The target is an antitoxin Xre/MbcA/ParS toxin-binding domain-containing protein from Pseudomonas.

Target sequence: MVVALGEELKVTPVKPSAILAGVRIENLSHLELVFLVKKGFALEALNEMLNVSELYSSKKILTRIMGKSIRTLKRHVLQRGPLLLNEYQSAVALQYALVLEHASLAFGNQRLAENWLKKPCNQFEGEIPLELIDNFWGYRLITDYLERVISGVYQ

Starting minibinder sequence: MRERIAELRREIETASPEELRRIRREIRRRARRAMREGDDDLFFAIARLFALVDKAQRILAERAS

Predicted complex (target, then binder):
Amino acid sequence: MVVALGEELKVTPVKPSAILAGVRIENLSHLELVFLVKKGFALEALNEMLNVSELYSSKKILTRIMGKSIRTLKRHVLQRGPLLLNEYQSAVALQYALVLEHASLAFGNQRLAENWLKKPCNQFEGEIPLELIDNFWGYRLITDYLERVISGVYQ
Amino acid sequence: MRERIAELRREIETASPEELRRIRREIRRRARRAMREGDDDLFFAIARLFALVDKAQRILAERAS
């Protein structure tokens, strides 16, 4: 018997990481995430994920992650079919997705998250958070800060 | 154009092997056009369909064996 609810909850928006991975990842263990990253994400999924954000959608981040021009990537897809990211590229792509999700939660919505990401941050000695995401230690710095915001340490 | 992409997504779900070959040709044609026009977002939206067609073709090939 299905337990009746007084009213239905709003549909949760599709998260950037789910767009990237093609599955919801919030219930995966860290080890399962390691294997998912080793398998590699689809290039087209990366582009789709980046396009959920005006800040990410300029193709600058796409080419930074892939290390290739847009023209080269398109030619590869037409000639050889779908392209998977390698393990390193997939890890960095996931860092971008998770930072956007985490910052959106911390600041209340995606627009506020984007405004924070693109501006010099005093807590990071004036560094721009967006420019730190592709380095693992920058990613850690950002996520540690955002966890403190969410927990109320930096209210 | 997003309407045609949505239609193609639905067609792929129920397509026969012959229909999938037709759809792959249409996808390639539209992707080449998007590339010539410099429409990167359209190109990658269309390119997503290649992966769906490849998956569908693999599934049908496994069922036939």

Every structure and every effect on binding described here is computed rather than measured.

## Candidate 1

F44Y/R48M seems to diminish predicted affinity greatly relative to the starting binder, our first reference. In the reference, binder F44 lies against target L43, N47, L62 and K74, and binder R48 forms a salt bridge with target E48. The edits add a hydroxyl in a partly nonpolar site and remove a positive charge. Either could be costly, but the candidate cannot be placed reliably on the target, so the cause is uncertain. Neither edit is kept.

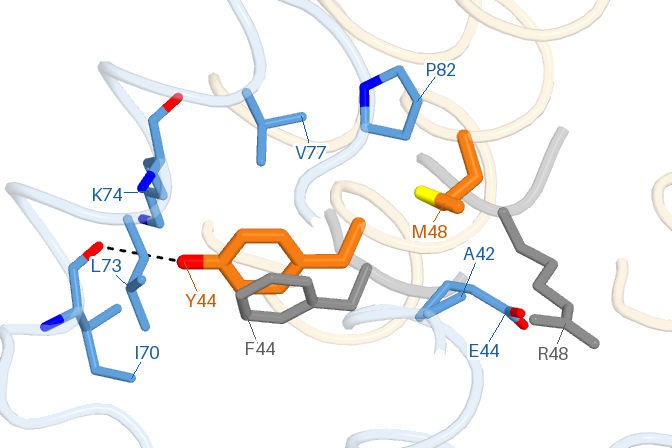
F44Y/R48M near target E44, I70, K74 and V77, with old side chains in gray, new ones in orange and target residues in blue. Each close-up shows one of several predicted models, with close polar atoms joined by dashes; only those that persist from model to model count as bonds in the text.

## Candidate 2

In a word, the prediction for A31L/A47S is better. Binder A31, on helix 2, scarcely reaches target L78, whereas the longer leucine rests against it. On helix 3, S47 keeps alanine's contact with target E44 and adds a hydrogen bond to it. The binder shifts, bringing its F50 onto target V77 and G81 and drawing its D40 away from target I70. Either edit may contribute, and the pair becomes part of the reference.

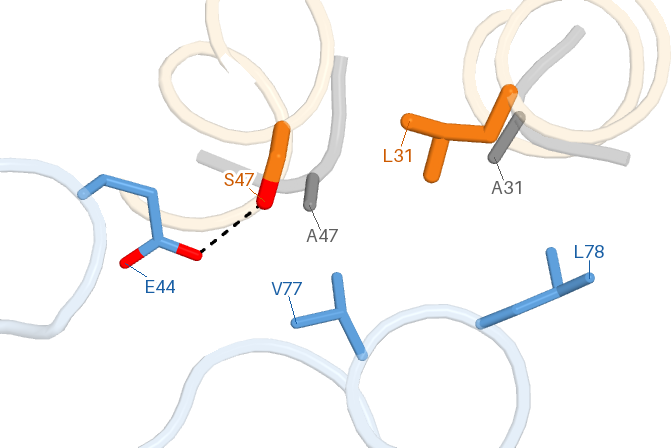
A31L/A47S with target E44, V77 and L78.

## Candidate 3

Note that D40M/A56L/R63M sharply weakens predicted affinity for the target. Binder D40 forms a salt bridge with target K74, which methionine cannot reproduce, while binder A56 and R63 only graze target L5 and V3, respectively. The lost charge pair is a plausible cause, but with three edits and no dependable model of the complex, it remains an inference. The reference stands.

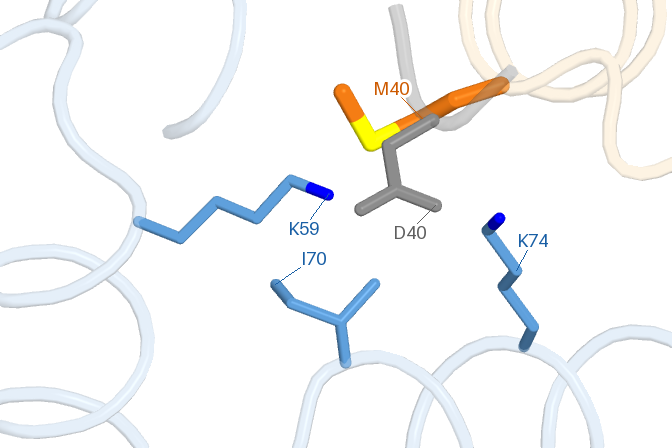
D40M with target K59, I70 and K74.

## Candidate 4

R32L/A51H likely disfavors complex formation, according to the prediction. Binder position 32 touches target L78 before and after, and position 51 likewise stays against target P82, so the contacts do not explain the decline. Histidine may be an awkward fit in the space alanine occupied, although the removal of arginine could also matter. Both edits are dropped.

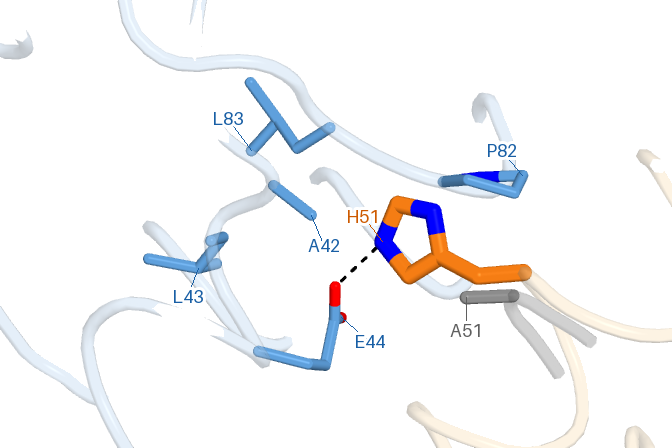
A51H with target A42, E44, P82 and L83.

## Candidate 5

When introduced into the reference, E13F/A51V has little effect on predicted binding. Binder E13 touches target G6 and makes a backbone-to-backbone hydrogen bond with target L5, while F13 makes no lasting contact. Valine at binder position 51 retains target P82 and also reaches target E44. The loss and gain may cancel, or both may be unimportant. The reference is unchanged.

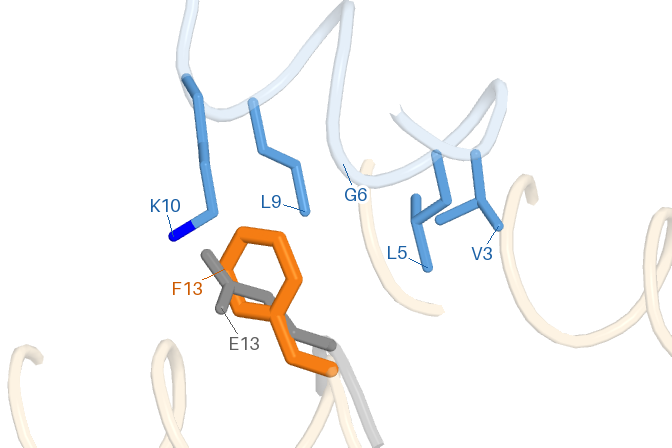
E13F with target V3, L5, G6 and L9.

## Candidate 6

R30I/A51S seems to leave predicted affinity intact. Binder position 30 has no persistent contact with the target as either residue. S51 gives up alanine's contact with target P82 and hydrogen-bonds to target E44, while binder S47 loses its hold on that same glutamate. One serine appears to substitute for the other, which would explain why a new hydrogen bond brings no net gain. Neither edit is retained.

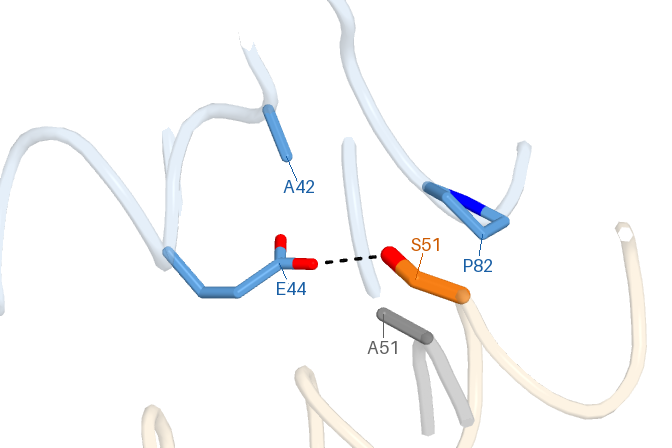
A51S with target A42, E44 and P82.

## Candidate 7

Summed up in a word, the computed outcome of F43W/F50W/D54F is better. Binder W43 lies against target K74 and V77, as phenylalanine did. Binder W50 stays on target G81 and P82 and gains a hydrogen bond to the backbone of target V77. Binder F54 covers both G81 and P82, where aspartate reached only the proline.

Glycine and proline in a loop offer a surface on which a flat ring can rest, so broader aromatic contact is a reasonable explanation. The binder also shifts, however, and no single edit can take the credit. All three enter the reference.

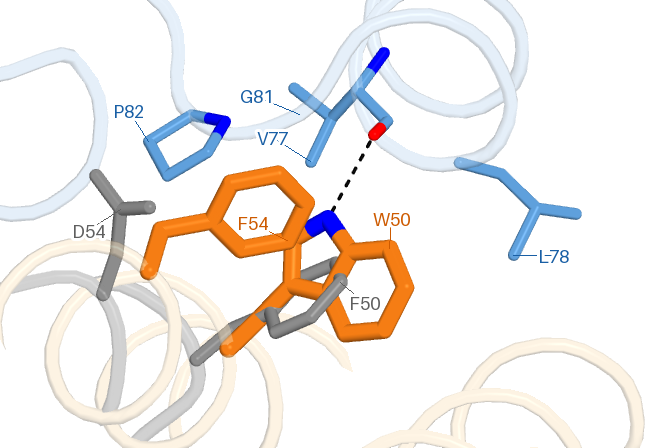
F50W/D54F with target V77, L78, G81 and P82.

## Candidate 8

Note that L31S/F54H greatly weakens modelled affinity. Serine at binder position 31 loses leucine's contact with target L78. Binder H54 leaves the target's G81 and P82 for its E48 and V52, hydrogen-bonding to the E48 backbone, and the whole binder sits differently. Giving up two nonpolar contacts together probably undermines the earlier arrangement, and the new hydrogen bond does not compensate. The edits are discarded.

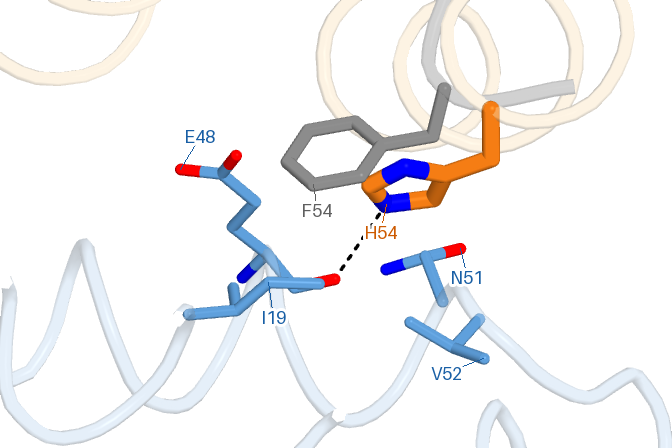
F54H with target I19, E48, N51 and V52, with the old binder laid onto the new pose.

## Candidate 9

R28T/A51N likely disfavors complex formation, and by a large predicted margin. The long side chain of binder R28 lies along target L78, which threonine only brushes. Binder N51 exchanges contact with target P82 for a hydrogen bond to target E44. Elsewhere, binder D41 gains a salt bridge with target K59, but binder W50 loses its bond to the target V77 backbone. The looser hold on the target from V77 to P82 may outweigh the polar gains. The reference stands.

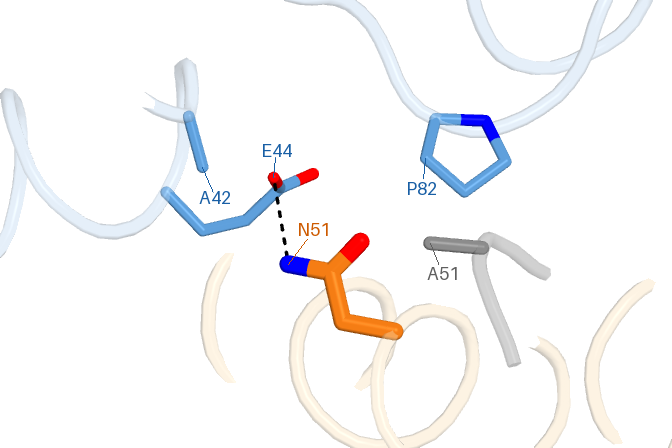
A51N with target A42, E44 and P82.

## Candidate 10

When introduced into the reference, S47A/W50Y improves predicted binding. Binder position 47 returns to alanine, losing its hydrogen bond to target E44 and now hardly meeting that residue. Binder Y50 lacks tryptophan's backbone hydrogen bond but lies against target V77 as well as G81 and P82, and the binder shifts again.

The design thus improves while giving up hydrogen bonds at both edited positions, which suggests that fit matters more here than those bonds. Both edits are carried forward.

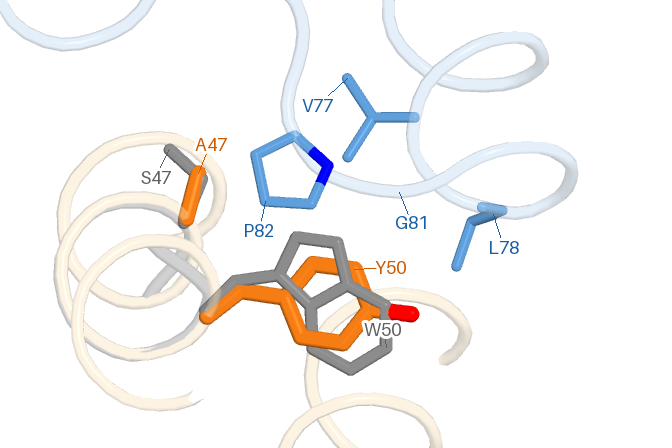
S47A/W50Y with target V77, L78, G81 and P82, with the old binder laid onto the new pose.

## Candidate 11

W43F/A47L seems to leave computed affinity about where it was. Binder F43 keeps tryptophan's partners, target K74 and V77, and L47 reaches well beyond alanine to meet target E44, V77 and P82. Binder D40 also settles against target K74. In exchange, binder F44 loses target E44 and binder F54 loses target G81. Contact appears to be redistributed without benefit, and the reference is retained.

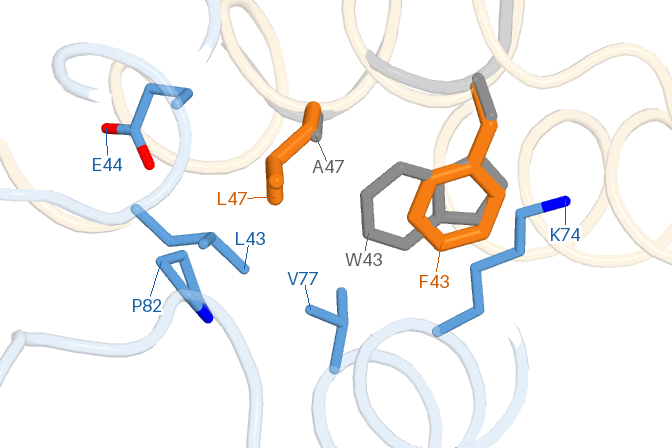
W43F/A47L with target E44, K74, V77 and P82.

## Candidate 12

In a word, A47L/F54E is predicted to be neutral. Binder L47 touches target L43, E44, V77 and P82, while E54 keeps only P82 of phenylalanine's partners. Binder R28 no longer rests on target L78, nor binder F44 on target E44. The leucine's added contacts may offset these losses, so the result does not show that the ring at 54 is dispensable. Neither edit is adopted.

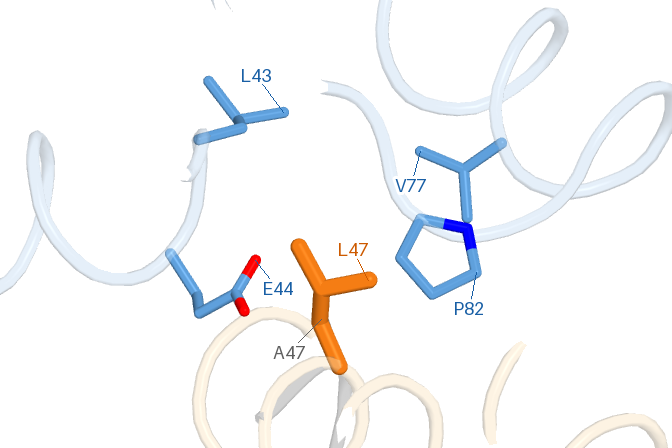
A47L with target L43, E44, V77 and P82.

## Candidate 13

Note that W43F/A47L/F54E leaves predicted affinity essentially as it is. The edited residues behave much as before: F43 holds target K74 and V77, L47 reaches target E44, V77 and P82, and E54 loses target G81. Binder M35 and A51 pick up target L78 and E44, respectively, while binder R28, F44 and Y50 each give up some packing. This again looks like an even trade, and the reference stays.

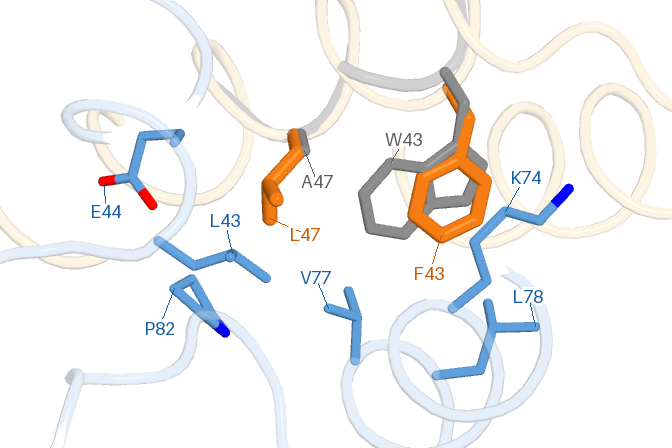
W43F/A47L with target E44, K74, V77, L78 and P82.

## Candidate 14

R30I/A47L is expected to disfavor complex formation. Binder position 30 still has no stable partner on the target. L47 meets target L43, E44 and V77, though not P82 this time, while binder F44 and R48 lose their packing against target E44 and binder R28 loses its packing against target L78. Both edits have appeared in neutral candidates, so neither is clearly to blame, although the surrounding losses may explain the decline. Both are dropped.

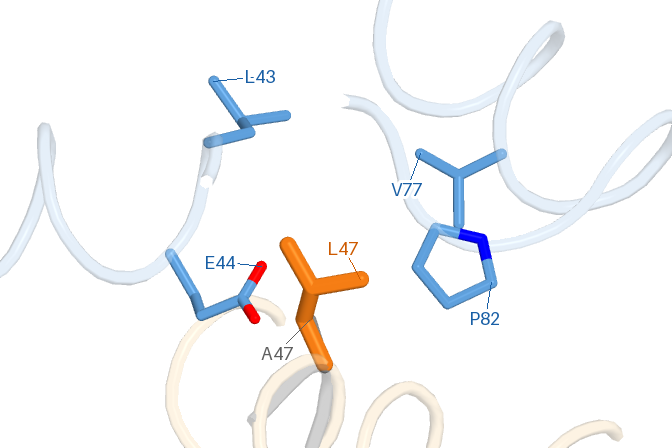
A47L with target L43, E44, V77 and P82.

## Candidate 15

When introduced into the reference, W43F/A51T/R63A impairs predicted binding. Binder F43 retains target K74 and V77, T51 keeps target P82 and adds a hydrogen bond to target E44, and A63 loses arginine's faint contact with target V3. Binder E13 and K55 gain contacts with target V3 and L5, respectively, but binder R28 and L31 both cease to rest on target L78. That leucine may be worth more than the gains near the target's N-terminus. The reference is unchanged.

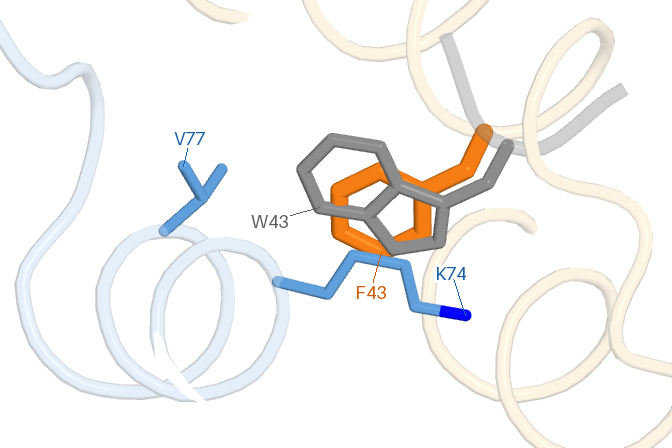
W43F with target K74 and V77.

## Candidate 16

L52Q/I59Y seems to leave modelled affinity intact. Binder position 52 makes no sustained contact before or after, and Y59 loses the contact that isoleucine made with target L5. The binder shifts, and its R28 no longer lies along target L78. The contact with L5 therefore appears inessential, but the edits offer no advantage and are not kept.

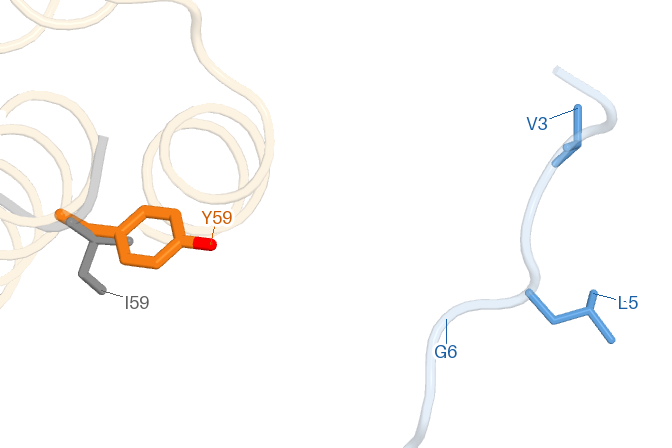
I59Y with target V3, L5 and G6.

## Candidate 17

Put briefly, the prediction for R32Y/W43F/F54L is much worse. Binder Y32 only skims target L78, as arginine did. F43 adds target L78 to its partners, and L54 keeps target P82 but loses G81. Binder Y50 slips off target V77 and binder R28 off L78, although binder M35 gains L78 and binder D41 hydrogen-bonds to target N51. Candidate 13 tolerates similar losses, so the contacts do not account for so large a drop. The edits are discarded.

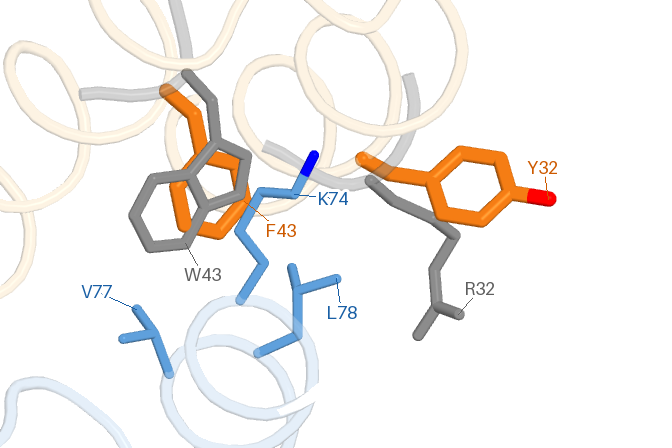
R32Y/W43F with target K74, V77 and L78.

## Candidate 18

Note that W43E/L60M severely weakens predicted affinity. In the reference, binder W43 covers target K74 and V77, and binder L60 touches target V3. The candidate yields no trustworthy bound arrangement. Glutamate could in principle pair with the lysine, but it cannot replace a broad ring against valine and the lysine's hydrocarbon stem. It is the likelier cause, though it is not tested apart from the milder L60M. The reference stands.

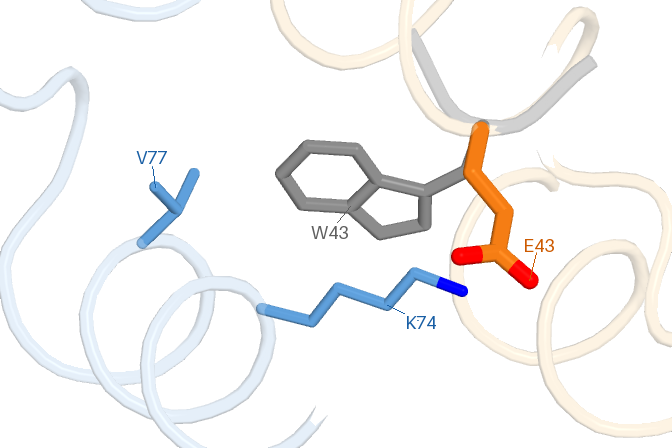
W43E with target K74 and V77, with the candidate laid onto the reference pose.

## Candidate 19

Y50L/F54E likely disfavors complex formation, as computed. Binder Y50 spans target V77, G81 and P82, and binder F54 covers the last two, but each replacement touches only P82. Packing of binder R28 against target L78 and of binder F44 against target E44 also disappears. Because F54E is tolerated alongside L47 with Y50 present, the cost may come from losing the ring at 50 or from losing both rings together. Neither edit is kept.

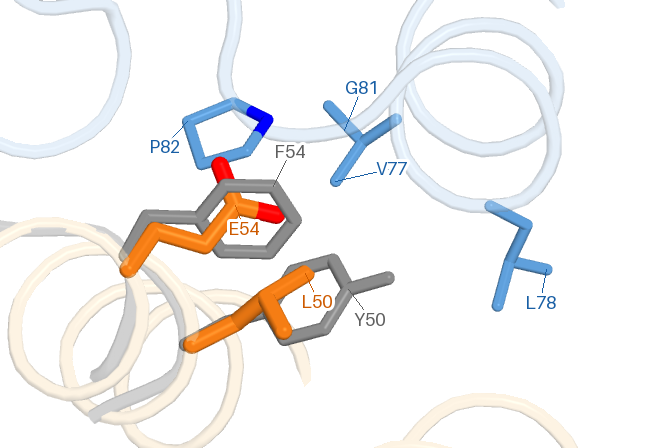
Y50L/F54E with target V77, L78, G81 and P82.

## The resulting design

The best design overall is candidate 10. It differs from the start by A31L/F43W/F50Y/D54F and is predicted to bind far better, with a confidently modelled interface.

Final sequence: MRERIAELRREIETASPEELRRIRREIRRRLRRAMREGDDDLWFAIARLYALVFKAQRILAERAS

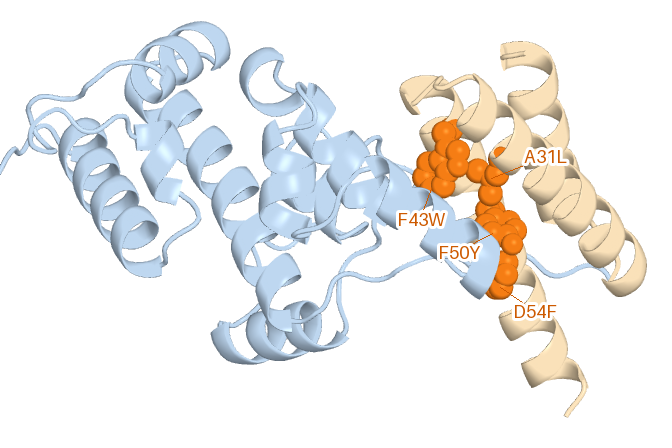
The final complex, with the target in pale blue, the binder in pale orange and side chains that differ from the start as orange spheres.

The predictions favor a binder that lays aromatic side chains from helix 3 across the target surface from K74 to P82. Binder position 43 suits tryptophan, or in some combinations phenylalanine, against target K74 and V77. Tyrosine at 50 spans target V77, G81 and P82, and phenylalanine at 54 adds cover on the loop, although glutamate is tolerated there alongside L47. From helix 2, the favored partners for target L78 are leucine at 31 and the long arginine at 28.

The best design also keeps binder F44 against target L43 and L62, and salt bridges from binder D40, D41 and R48 to target K74, K59 and E48, respectively, though none of these is tested alone. Alanine suffices at binder positions 47 and 51. Valine and serine are tolerated at 51, whereas candidates with histidine, asparagine or threonine there fare worse.

The predictions argue against a negative charge at binder position 43, shorter side chains at 28 or 31, removal of both rings at 50 and 54, and disturbance of D40, F44 or R48, with the caution that each lesson comes from combined edits. They show no consistent reward for extra hydrogen bonds to target E44, and instead favor preserving close nonpolar contact with target V77, L78, G81 and P82.